# Mutating a minibinder against a Paenibacillus CPCC protein

The target is a cysteine-rich CPCC domain-containing protein from Paenibacillus, or possibly one domain of it.

Target sequence: MKHYCPVCGFPDLDEKPYIKNSEAGSFDICPCCAFHFGYNPKHTIPEYRFSWIKNGAEWLSEEDKPNDWRLEMQLKNLGITLE

Starting binder: MKKYELVKAAPGGEPEGFGLAEIYGDIIFVGPALYEIPKDTSDEEIKKIAREIAEEKIKKYLPEYEIKSVNAIKEYETEKHIAISIMVTVVKKN

A model of the two together, with the target as the first chain:
Amino acid sequence: MKHYCPVCGFPDLDEKPYIKNSEAGSFDICPCCAFHFGYNPKHTIPEYRFSWIKNGAEWLSEEDKPNDWRLEMQLKNLGITLE
Amino acid sequence: MKKYELVKAAPGGEPEGFGLAEIYGDIIFVGPALYEIPKDTSDEEIKKIAREIAEEKIKKYLPEYEIKSVNAIKEYETEKHIAISIMVTVVKKN
């Protein structure tokens, strides 16, 4: 089962980032935005997302990046529409 | 009467937790600040609140731009509140 990154909308996390209604994180790192679940505080997700976008929405793992990747399409996984 | 309350200002010191980024030639006005809204607030009212905040901030800080989109992002919930952040896209006026 795959899970969405709550920061950037990456759709293929292998582990659930958080236990429901909990600060307990998986300690995995999103291969896209590099957020470290459980290490980076959950309440910093909005500011981390802003910084990540401001810095060009770069991938931590370039080999995992789809060839036709578009930030706007990935953000739709979070319910964000840029149009 | 205030329907929401700012609970966290973003790092960086920008007014009330908003910052700017540019994506595909558009200006993204990202609001990493968190707002608490009563948990029983409908999705439609949340959208309305987010639009009011965005209009106030864009008018104050980016008057040469107009709003293209407003997104309210549900970040987490507590017993009594939903914490939201706001992402706004803007385009320059003619």
């Amino acid at each position: 089962m795959k899970h969405y990154c709550p920061v950037c909308g990456f759709p293929d996390l292998d582990e659930k980032p958080y236990i429901k209604n909990s600060e307990a994180g998986s300690f995995d790192i999103c291969p896209c935005c590099a957020f470290h679940f459980g290490y980076n505080p959950k309440h910093t997700i909005p500011e981390y997302r802003f910084s990540w976008i401001k810095n060009g929405a770069e991938w931590l793992s370039e080999e995992d990046k789809p060839n036709d990747w578009r930030l706007e399409m990935q953000l739709k996984n979070l319910g964000i529409t840029l149009e | 009467m205030k329907k929401y309350e700012l609970v966290k200002a973003a790092p960086g010191g920008e007014p009330e937790g908003f910052g700017l980024a540019e994506i595909y030639g558009d200006i993204i006005f990202v609001g990493p600040a968190l707002y608490e809204i009563p948990k029983d607030t409908s999705d439609e009212e949340i959208k309305k609140i987010a639009r009011e905040i965005a209009e106030e901030k864009i008018k104050k800080y980016l008057p040469e731009y107009e709003i293209k989109s407003v997104n309210a992002i549900k970040e987490y919930e507590t017993e009594k509140h939903i914490a939201i952040s706001i992402m706004v896209t803007v385009v320059k006026k003619n």

No experiments stand behind these structures or binding outcomes; all are computed predictions.

## Trial 1: Lys8→His + Glu75→Arg

In the starting binder, our first template, Lys8 and Glu75 form salt bridges with target Glu47 and Arg49, respectively. Following these mutations, the binder is predicted to bind far less tightly. No reliable pose emerges, perhaps because Arg75 would repel target Arg49.

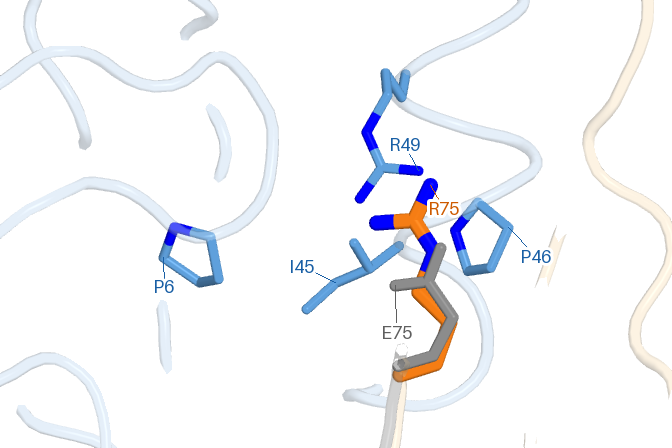
Glu75→Arg overlaid on the template's pose near target Pro46 and Arg49, with the old side chain gray, the new orange and target residues blue. The close-ups each come from a single predicted structure, whose polar contacts are dashed; the text counts only contacts that most of the models share.

## Trial 2: Tyr24→Asn + Glu75→Tyr

Binder Tyr24 grazes target Leu71 and Glu72, while Glu75 rests on target Pro46 as it pairs with Arg49. With both mutations in place, the modelled binder appears to fall far short of the template. Its placement is uncertain, plausibly because neutral tyrosine cannot form the salt bridge.

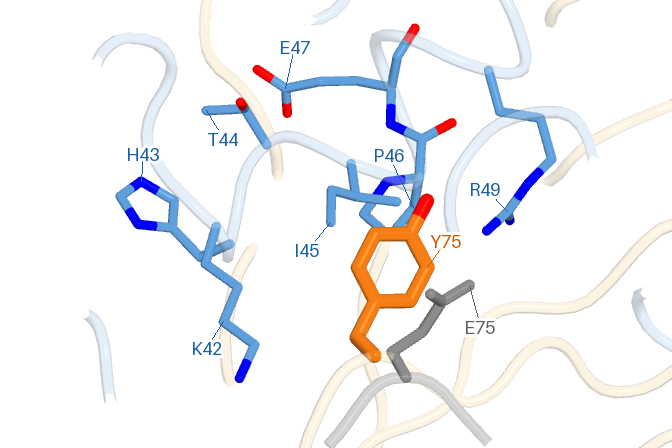
Glu75→Tyr overlaid on the template's pose near target Pro46 and Arg49.

## Trial 3: Lys8→Asp + Ile23→Glu

Binder Lys8 contacts target His43 and Glu47, and Ile23 touches target Ile53. Under this variant, predicted binding is about unchanged, so the template stays. Neither new residue keeps a steady contact, and binder Ala21 leaves target Lys54. The Lys8 salt bridge seems dispensable here.

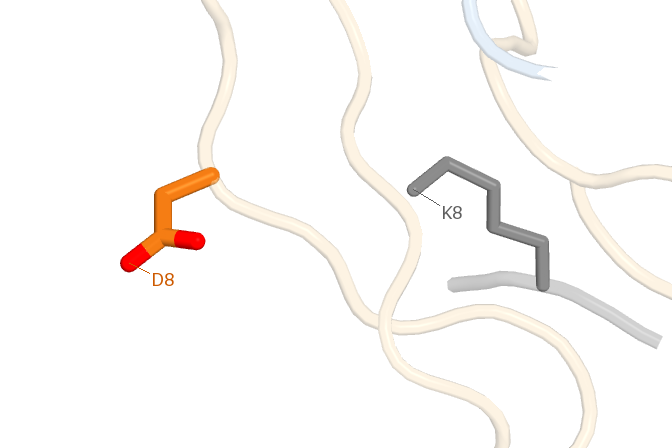
Lys8→Asp, with the old binder laid onto the new pose and no target residue close enough to draw.

## Trial 4: Glu75→Ile + Met87→Arg

Binder Glu75 pairs with target Arg49, and Met87 lies against target Ile53 and Ile80. Following these mutations, binding is expected to be much weaker, with no dependable pose. Losing the bridge could be responsible, as could pushing a charge against two hydrophobic side chains.

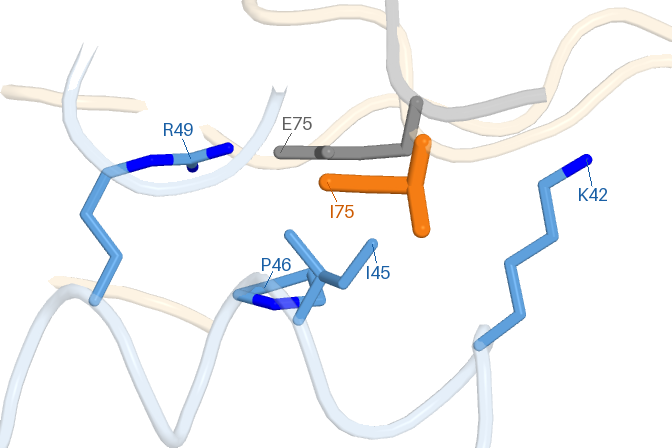
Glu75→Ile overlaid on the template's pose near target Pro46 and Arg49.

## Trial 5: Tyr24→Arg + Glu75→Trp

Binder Tyr24 brushes target Glu72 from a loop, and Glu75 meets target Arg49 from a strand. With both replaced, the binder is predicted to trail the template badly and finds no clear pose. Tryptophan's bulk seems no substitute for a complementary charge.

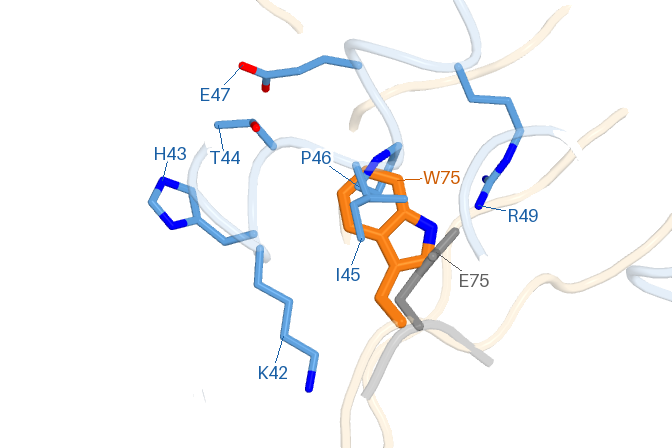
Glu75→Trp overlaid on the template's pose near target Pro46 and Arg49.

## Trial 6: Gly19→Ser + Phe29→Leu

Binder Gly19 just reaches target Phe50, while Phe29, on the next strand, has no steady target contact. Under this variant, the predicted interaction is favoured, and it becomes the template.

Both new residues pack against target Phe50, and Leu29 also meets target Ile53. Binder Ile23 shifts from target Ile53 to Leu82. Leucine may fit this hydrophobic helix face better than a rigid ring, while serine adds surface that glycine lacks. Either could drive the gain.

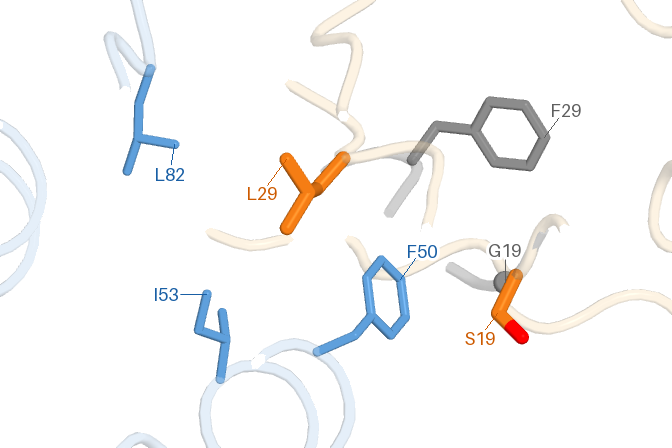
Phe29→Leu and Gly19→Ser with target Phe50, Ile53 and Leu82.

## Trial 7: Ala21→Leu + Tyr24→Trp + Leu29→Lys + Glu77→Tyr

Binder Ala21 and Leu29 both sit against target Phe50; Tyr24 and Glu77 make only glancing contacts. Following these mutations, predicted binding is far weaker and the pose is unresolved. Lys29 may bury a charge in the hydrophobic patch, and Leu21 may crowd it.

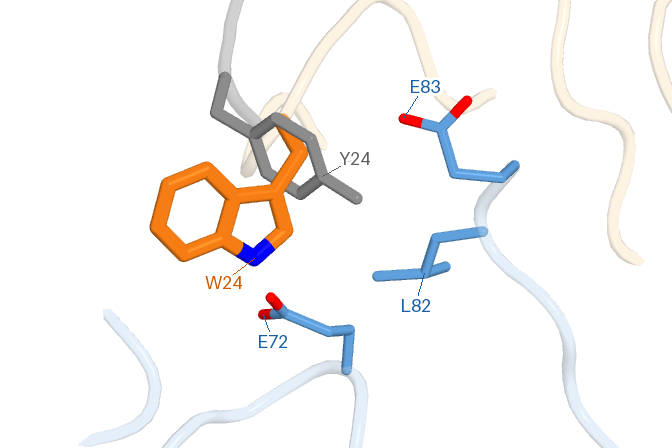
Tyr24→Trp overlaid on the template's pose near target Glu72, Leu82 and Glu83.

## Trial 8: Leu20→Phe + Lys68→Leu + Glu75→Asp + Glu77→Tyr

Binder Lys68 touches target Glu83 and Glu75 bridges to target Arg49, while Leu20 and Glu77 only skim the surface. With these mutations, the modelled binder greatly underperforms the template and has no settled pose. Aspartate keeps the charge but may lack the reach, though four changes blur the cause.

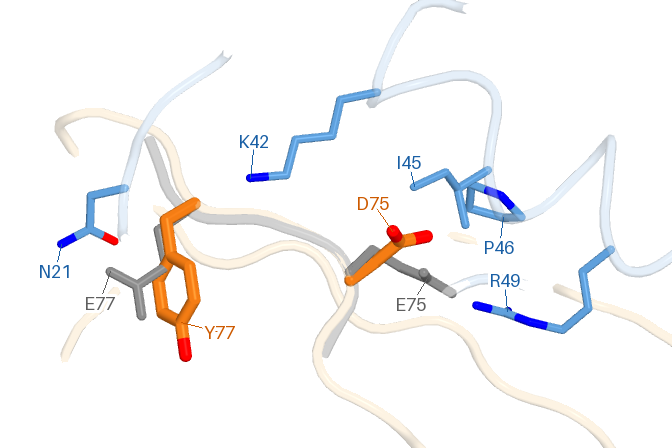
Glu75→Asp and Glu77→Tyr overlaid on the template's pose near target Asn21 and Arg49.

## Trial 9: Glu75→Lys + Glu77→Ala

Binder Glu75 pairs with target Arg49, and Glu77 grazes target Asn21. Under this variant, the predicted interaction is strongly disfavoured, leaving no trustworthy pose. Removing two acids and facing arginine with lysine probably spoils the charge match.

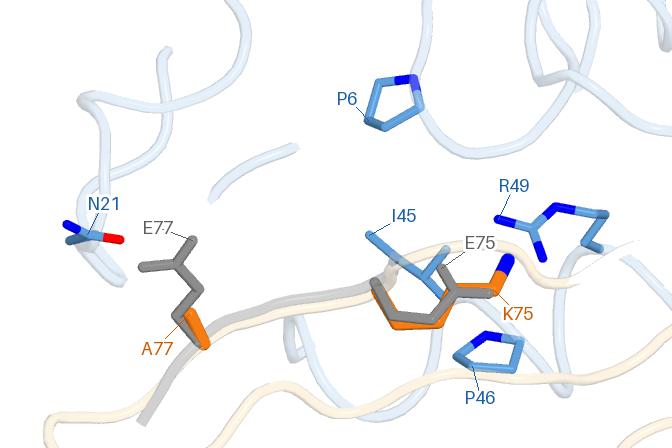
Glu75→Lys and Glu77→Ala overlaid on the template's pose near target Asn21 and Arg49.

## Trial 10: Ile27→Arg + Met87→Leu

Binder Ile27 lightly touches target Leu82 and Glu83, and Met87 now rests on target Phe50. Following these mutations, the binder is predicted to bind more tightly, and both carry forward.

Arg27 packs against target Glu83, and Leu87 contacts both target Phe50 and Ile80, although binder Tyr76 leaves target Lys42. A positive charge plausibly suits the target's acidic end, and branched leucine may fill the hydrophobic patch better. Their contributions cannot be separated.

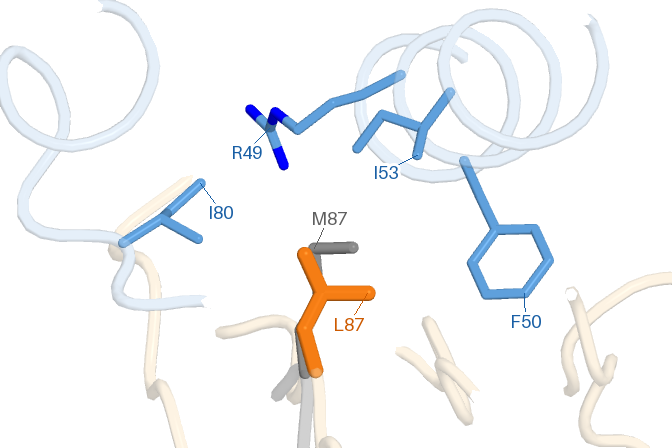
Met87→Leu with target Arg49, Phe50, Ile53 and Ile80.

## Trial 11: Glu77→Arg + Ser85→Lys

Binder Glu77 brushes target Asn21, and Ser85 tucks against target Pro46. With both replaced, the binder is predicted to fall well below the template. It cannot be placed reliably; lysine may be too long for this spot, and both changes add positive charge around target Arg49.

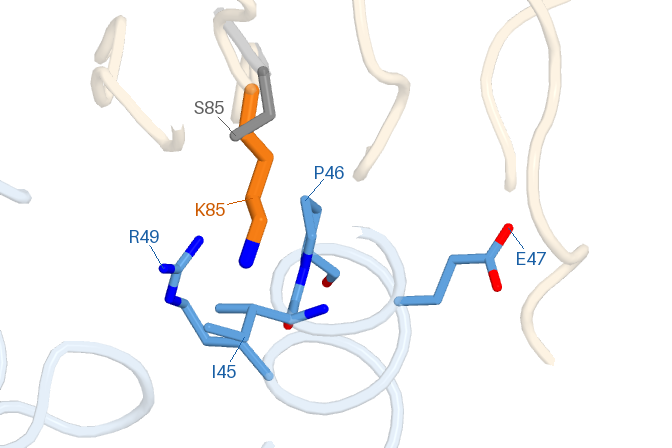
Ser85→Lys overlaid on the template's pose near target Pro46 and Arg49.

## Trial 12: Lys8→Ile + Leu29→Tyr + Tyr76→Arg + Leu87→Met

Binder Lys8 pairs with target Glu47, Tyr76 touches target His43, and both leucines contact target Phe50. Under this variant, modelled binding is heavily disfavoured.

Ile8 now touches target Lys54, Arg76 hydrogen-bonds to the backbone of target His43, and binder Leu34 gains target Pro46. But the Glu47 bridge is gone, Tyr29 loses target Ile53 and Met87 loses target Phe50. Poorer hydrophobic packing may outweigh the additions.

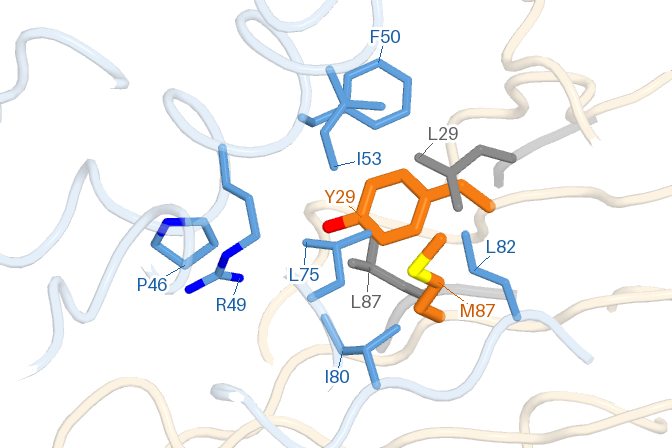
Leu87→Met and Leu29→Tyr with target Phe50, Ile53 and Ile80.

## Trial 13: Tyr24→His + Val30→Trp

Binder Tyr24 now hydrogen-bonds to target Glu72 and leans on Leu82, while Val30 grazes target Phe50. Following these mutations, expected binding is much weaker. His24 merely touches target Glu72, Trp30 adds no contact, and binder Tyr76 leaves target His43. The lost contacts may matter, or tryptophan may strain the fold.

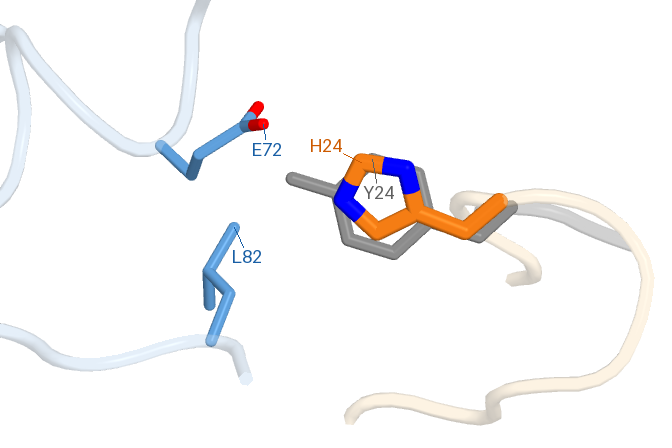
Tyr24→His with target Glu72 and Leu82.

## Trial 14: Glu75→Leu + Leu87→Phe

Binder Glu75 bridges to target Arg49, and Leu87 meets target Phe50 and Ile80. With these mutations in place, the modelled binder lags far behind the template and lacks a convincing pose. Leucine cannot form the bridge, and phenylalanine may overfill the hydrophobic site.

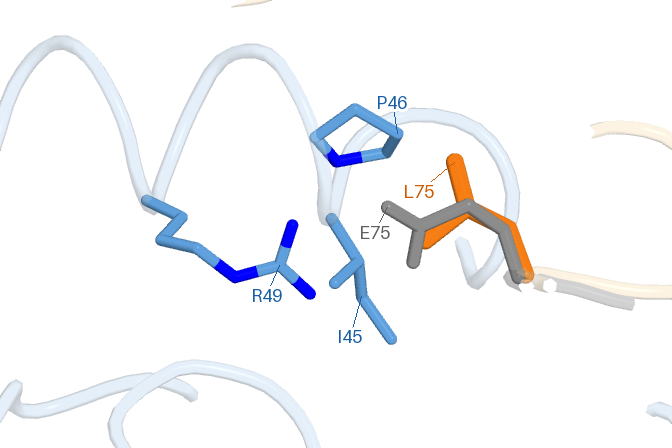
Glu75→Leu overlaid on the template's pose near target Ile45, Pro46 and Arg49.

## Trial 15: Lys8→Asp + Ser85→Arg

Binder Lys8 pairs with target Glu47, and Ser85 touches target Pro46. Under this variant, predicted binding is sharply disfavoured, with no clear pose. Since Asp8 is tolerated in trial 3, suspicion falls on Arg85, which could crowd target Pro46 and repel Arg49.

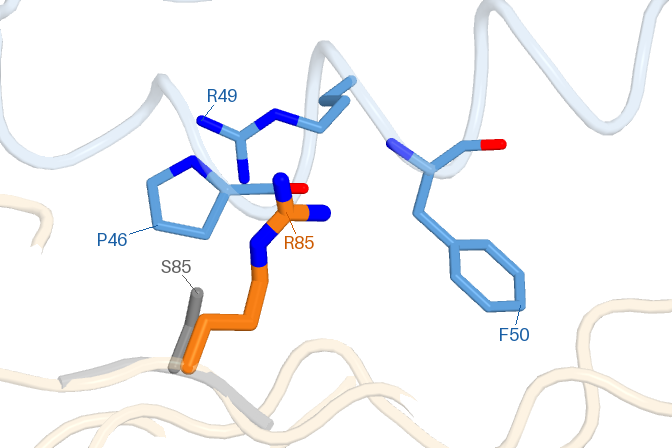
Ser85→Arg overlaid on the template's pose near target Pro46, Arg49 and Phe50.

## Trial 16: Ala9→Ile + Gly31→Ala

Binder Ala9 has no lasting target contact, and Gly31 just reaches target Phe50. Following these mutations, the binder is predicted to hold on far less tightly. Ile9 gains no contact. Ala31 presses on target Phe50, but binder Leu87 loses that ring and Tyr24 loses target Leu82. Even one added methyl group may disturb the surrounding fit.

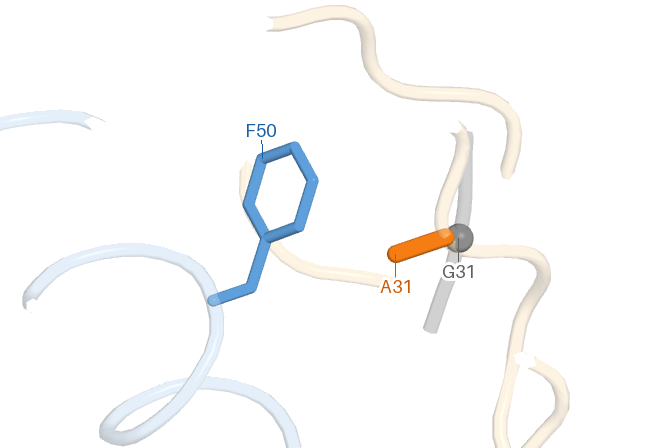
Gly31→Ala with target Phe50.

## Trial 17: Pro11→His + Leu20→Phe + Ile73→Val + Ser85→Pro

Binder Pro11, Ile73 and Ser85 contact target Glu47, Ile80 and Pro46, respectively; Leu20 skims target Phe50 and Lys54. With all four replaced, the binder is expected to underperform the template by a wide margin. The pose is unresolved. Proline may disrupt its strand, and valine may fall short of target Ile80.

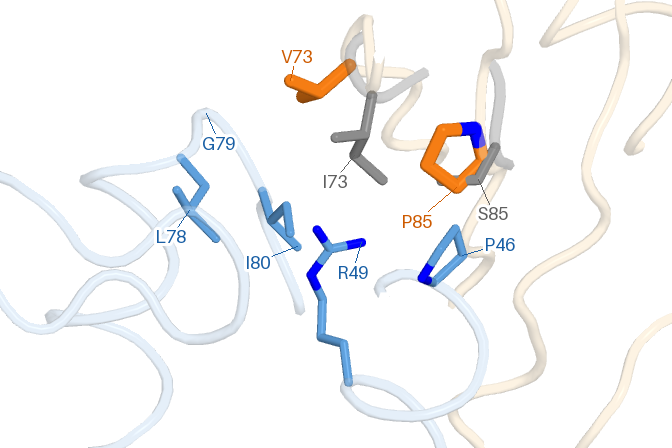
Ile73→Val and Ser85→Pro overlaid on the template's pose near target Pro46 and Ile80.

## Trial 18: Tyr24→Trp + Leu29→Tyr + Glu75→Asp + Leu87→Val

Binder Tyr24 and Glu75 make polar links to target Glu72 and Arg49, while the leucines cover target Phe50, Ile53 and Ile80. Under this variant, the computed interaction is strongly disfavoured, without a dependable pose. Shortening the acid while reshaping the hydrophobic contacts probably disturbs both regions.

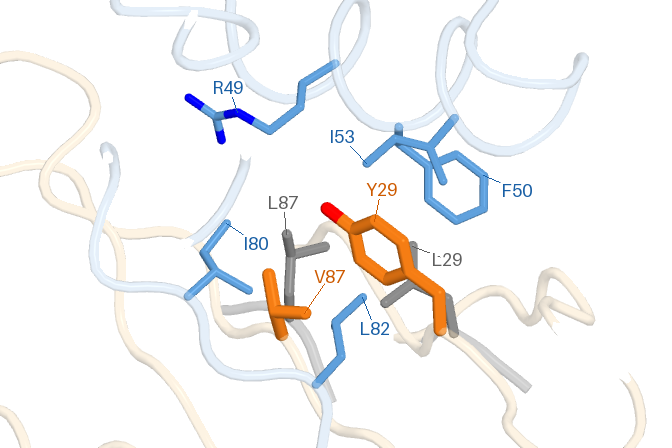
Leu29→Tyr and Leu87→Val overlaid on the template's pose near target Phe50, Ile53 and Ile80.

## Trial 19: Leu20→Phe + Tyr24→Lys + Lys68→Leu + Tyr76→Arg

Binder Tyr24 contacts target Glu72 and Leu82, and Tyr76 touches target His43. Binder Leu20 and Lys68 graze target Phe50 and Glu83, respectively. Following these mutations, predicted binding is tighter, and the variant becomes the template.

Leu68 packs against target Glu83, but Phe20 and Arg76 touch only lightly, and Lys24 has no steady partner. The gain may be indirect: binder Arg27 trades target Glu83 for a salt bridge with Glu72, and binder Thr89 gains a hydrogen bond to the backbone of target Leu82. No single mutation can be credited.

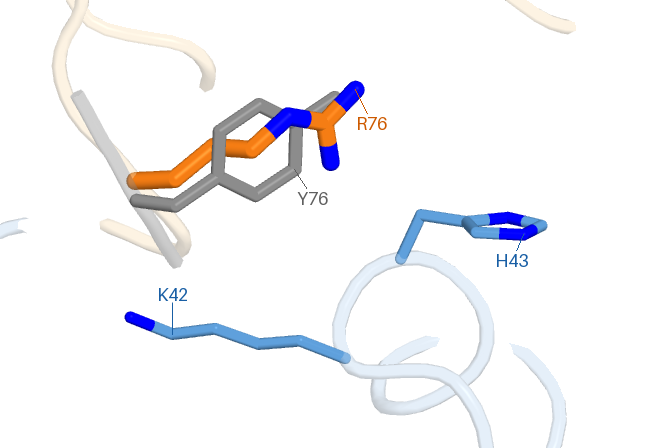
Tyr76→Arg with target Lys42 and His43.

## The final design

The best design combines trials 6, 10 and 19, and is predicted to bind far better than the start, with a confidently modelled interface.

Final binder: MKKYELVKAAPGGEPEGFSFAEIKGDRILVGPALYEIPKDTSDEEIKKIAREIAEEKIKKYLPEYEILSVNAIKERETEKHIAISILVTVVKKN

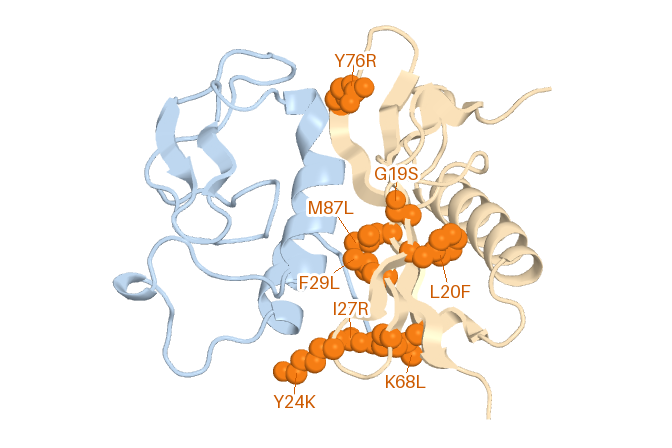
The final complex, with the target pale blue, the binder pale orange and side chains that differ from the start as orange spheres.

## What this target wants

The predictions favor compact side chains around target Phe50 and Ile53: binder Leu29 and Leu87, supported by Ser19, Ala21 and Pro32. Nearby, binder Ile73 covers target Ile80, while small polar Ser69, Asn71 and Thr89 hydrogen-bond to the backbone of target Thr81 and Leu82.

They also favor matched charges, with binder Glu75 facing target Arg49 and binder Arg27 facing target Glu72. Every variant replacing Glu75, even with aspartate, fares far worse, although none changes it alone. The bridge from binder Lys8 to target Glu47 looks more negotiable.

Judging from these combined mutations, the predictions favor keeping binder Ser85 small against target Pro46 and leaving binder Gly31 as it is. They argue against long positive side chains or proline at binder position 85, and against charges or aromatic rings at 29 and 87.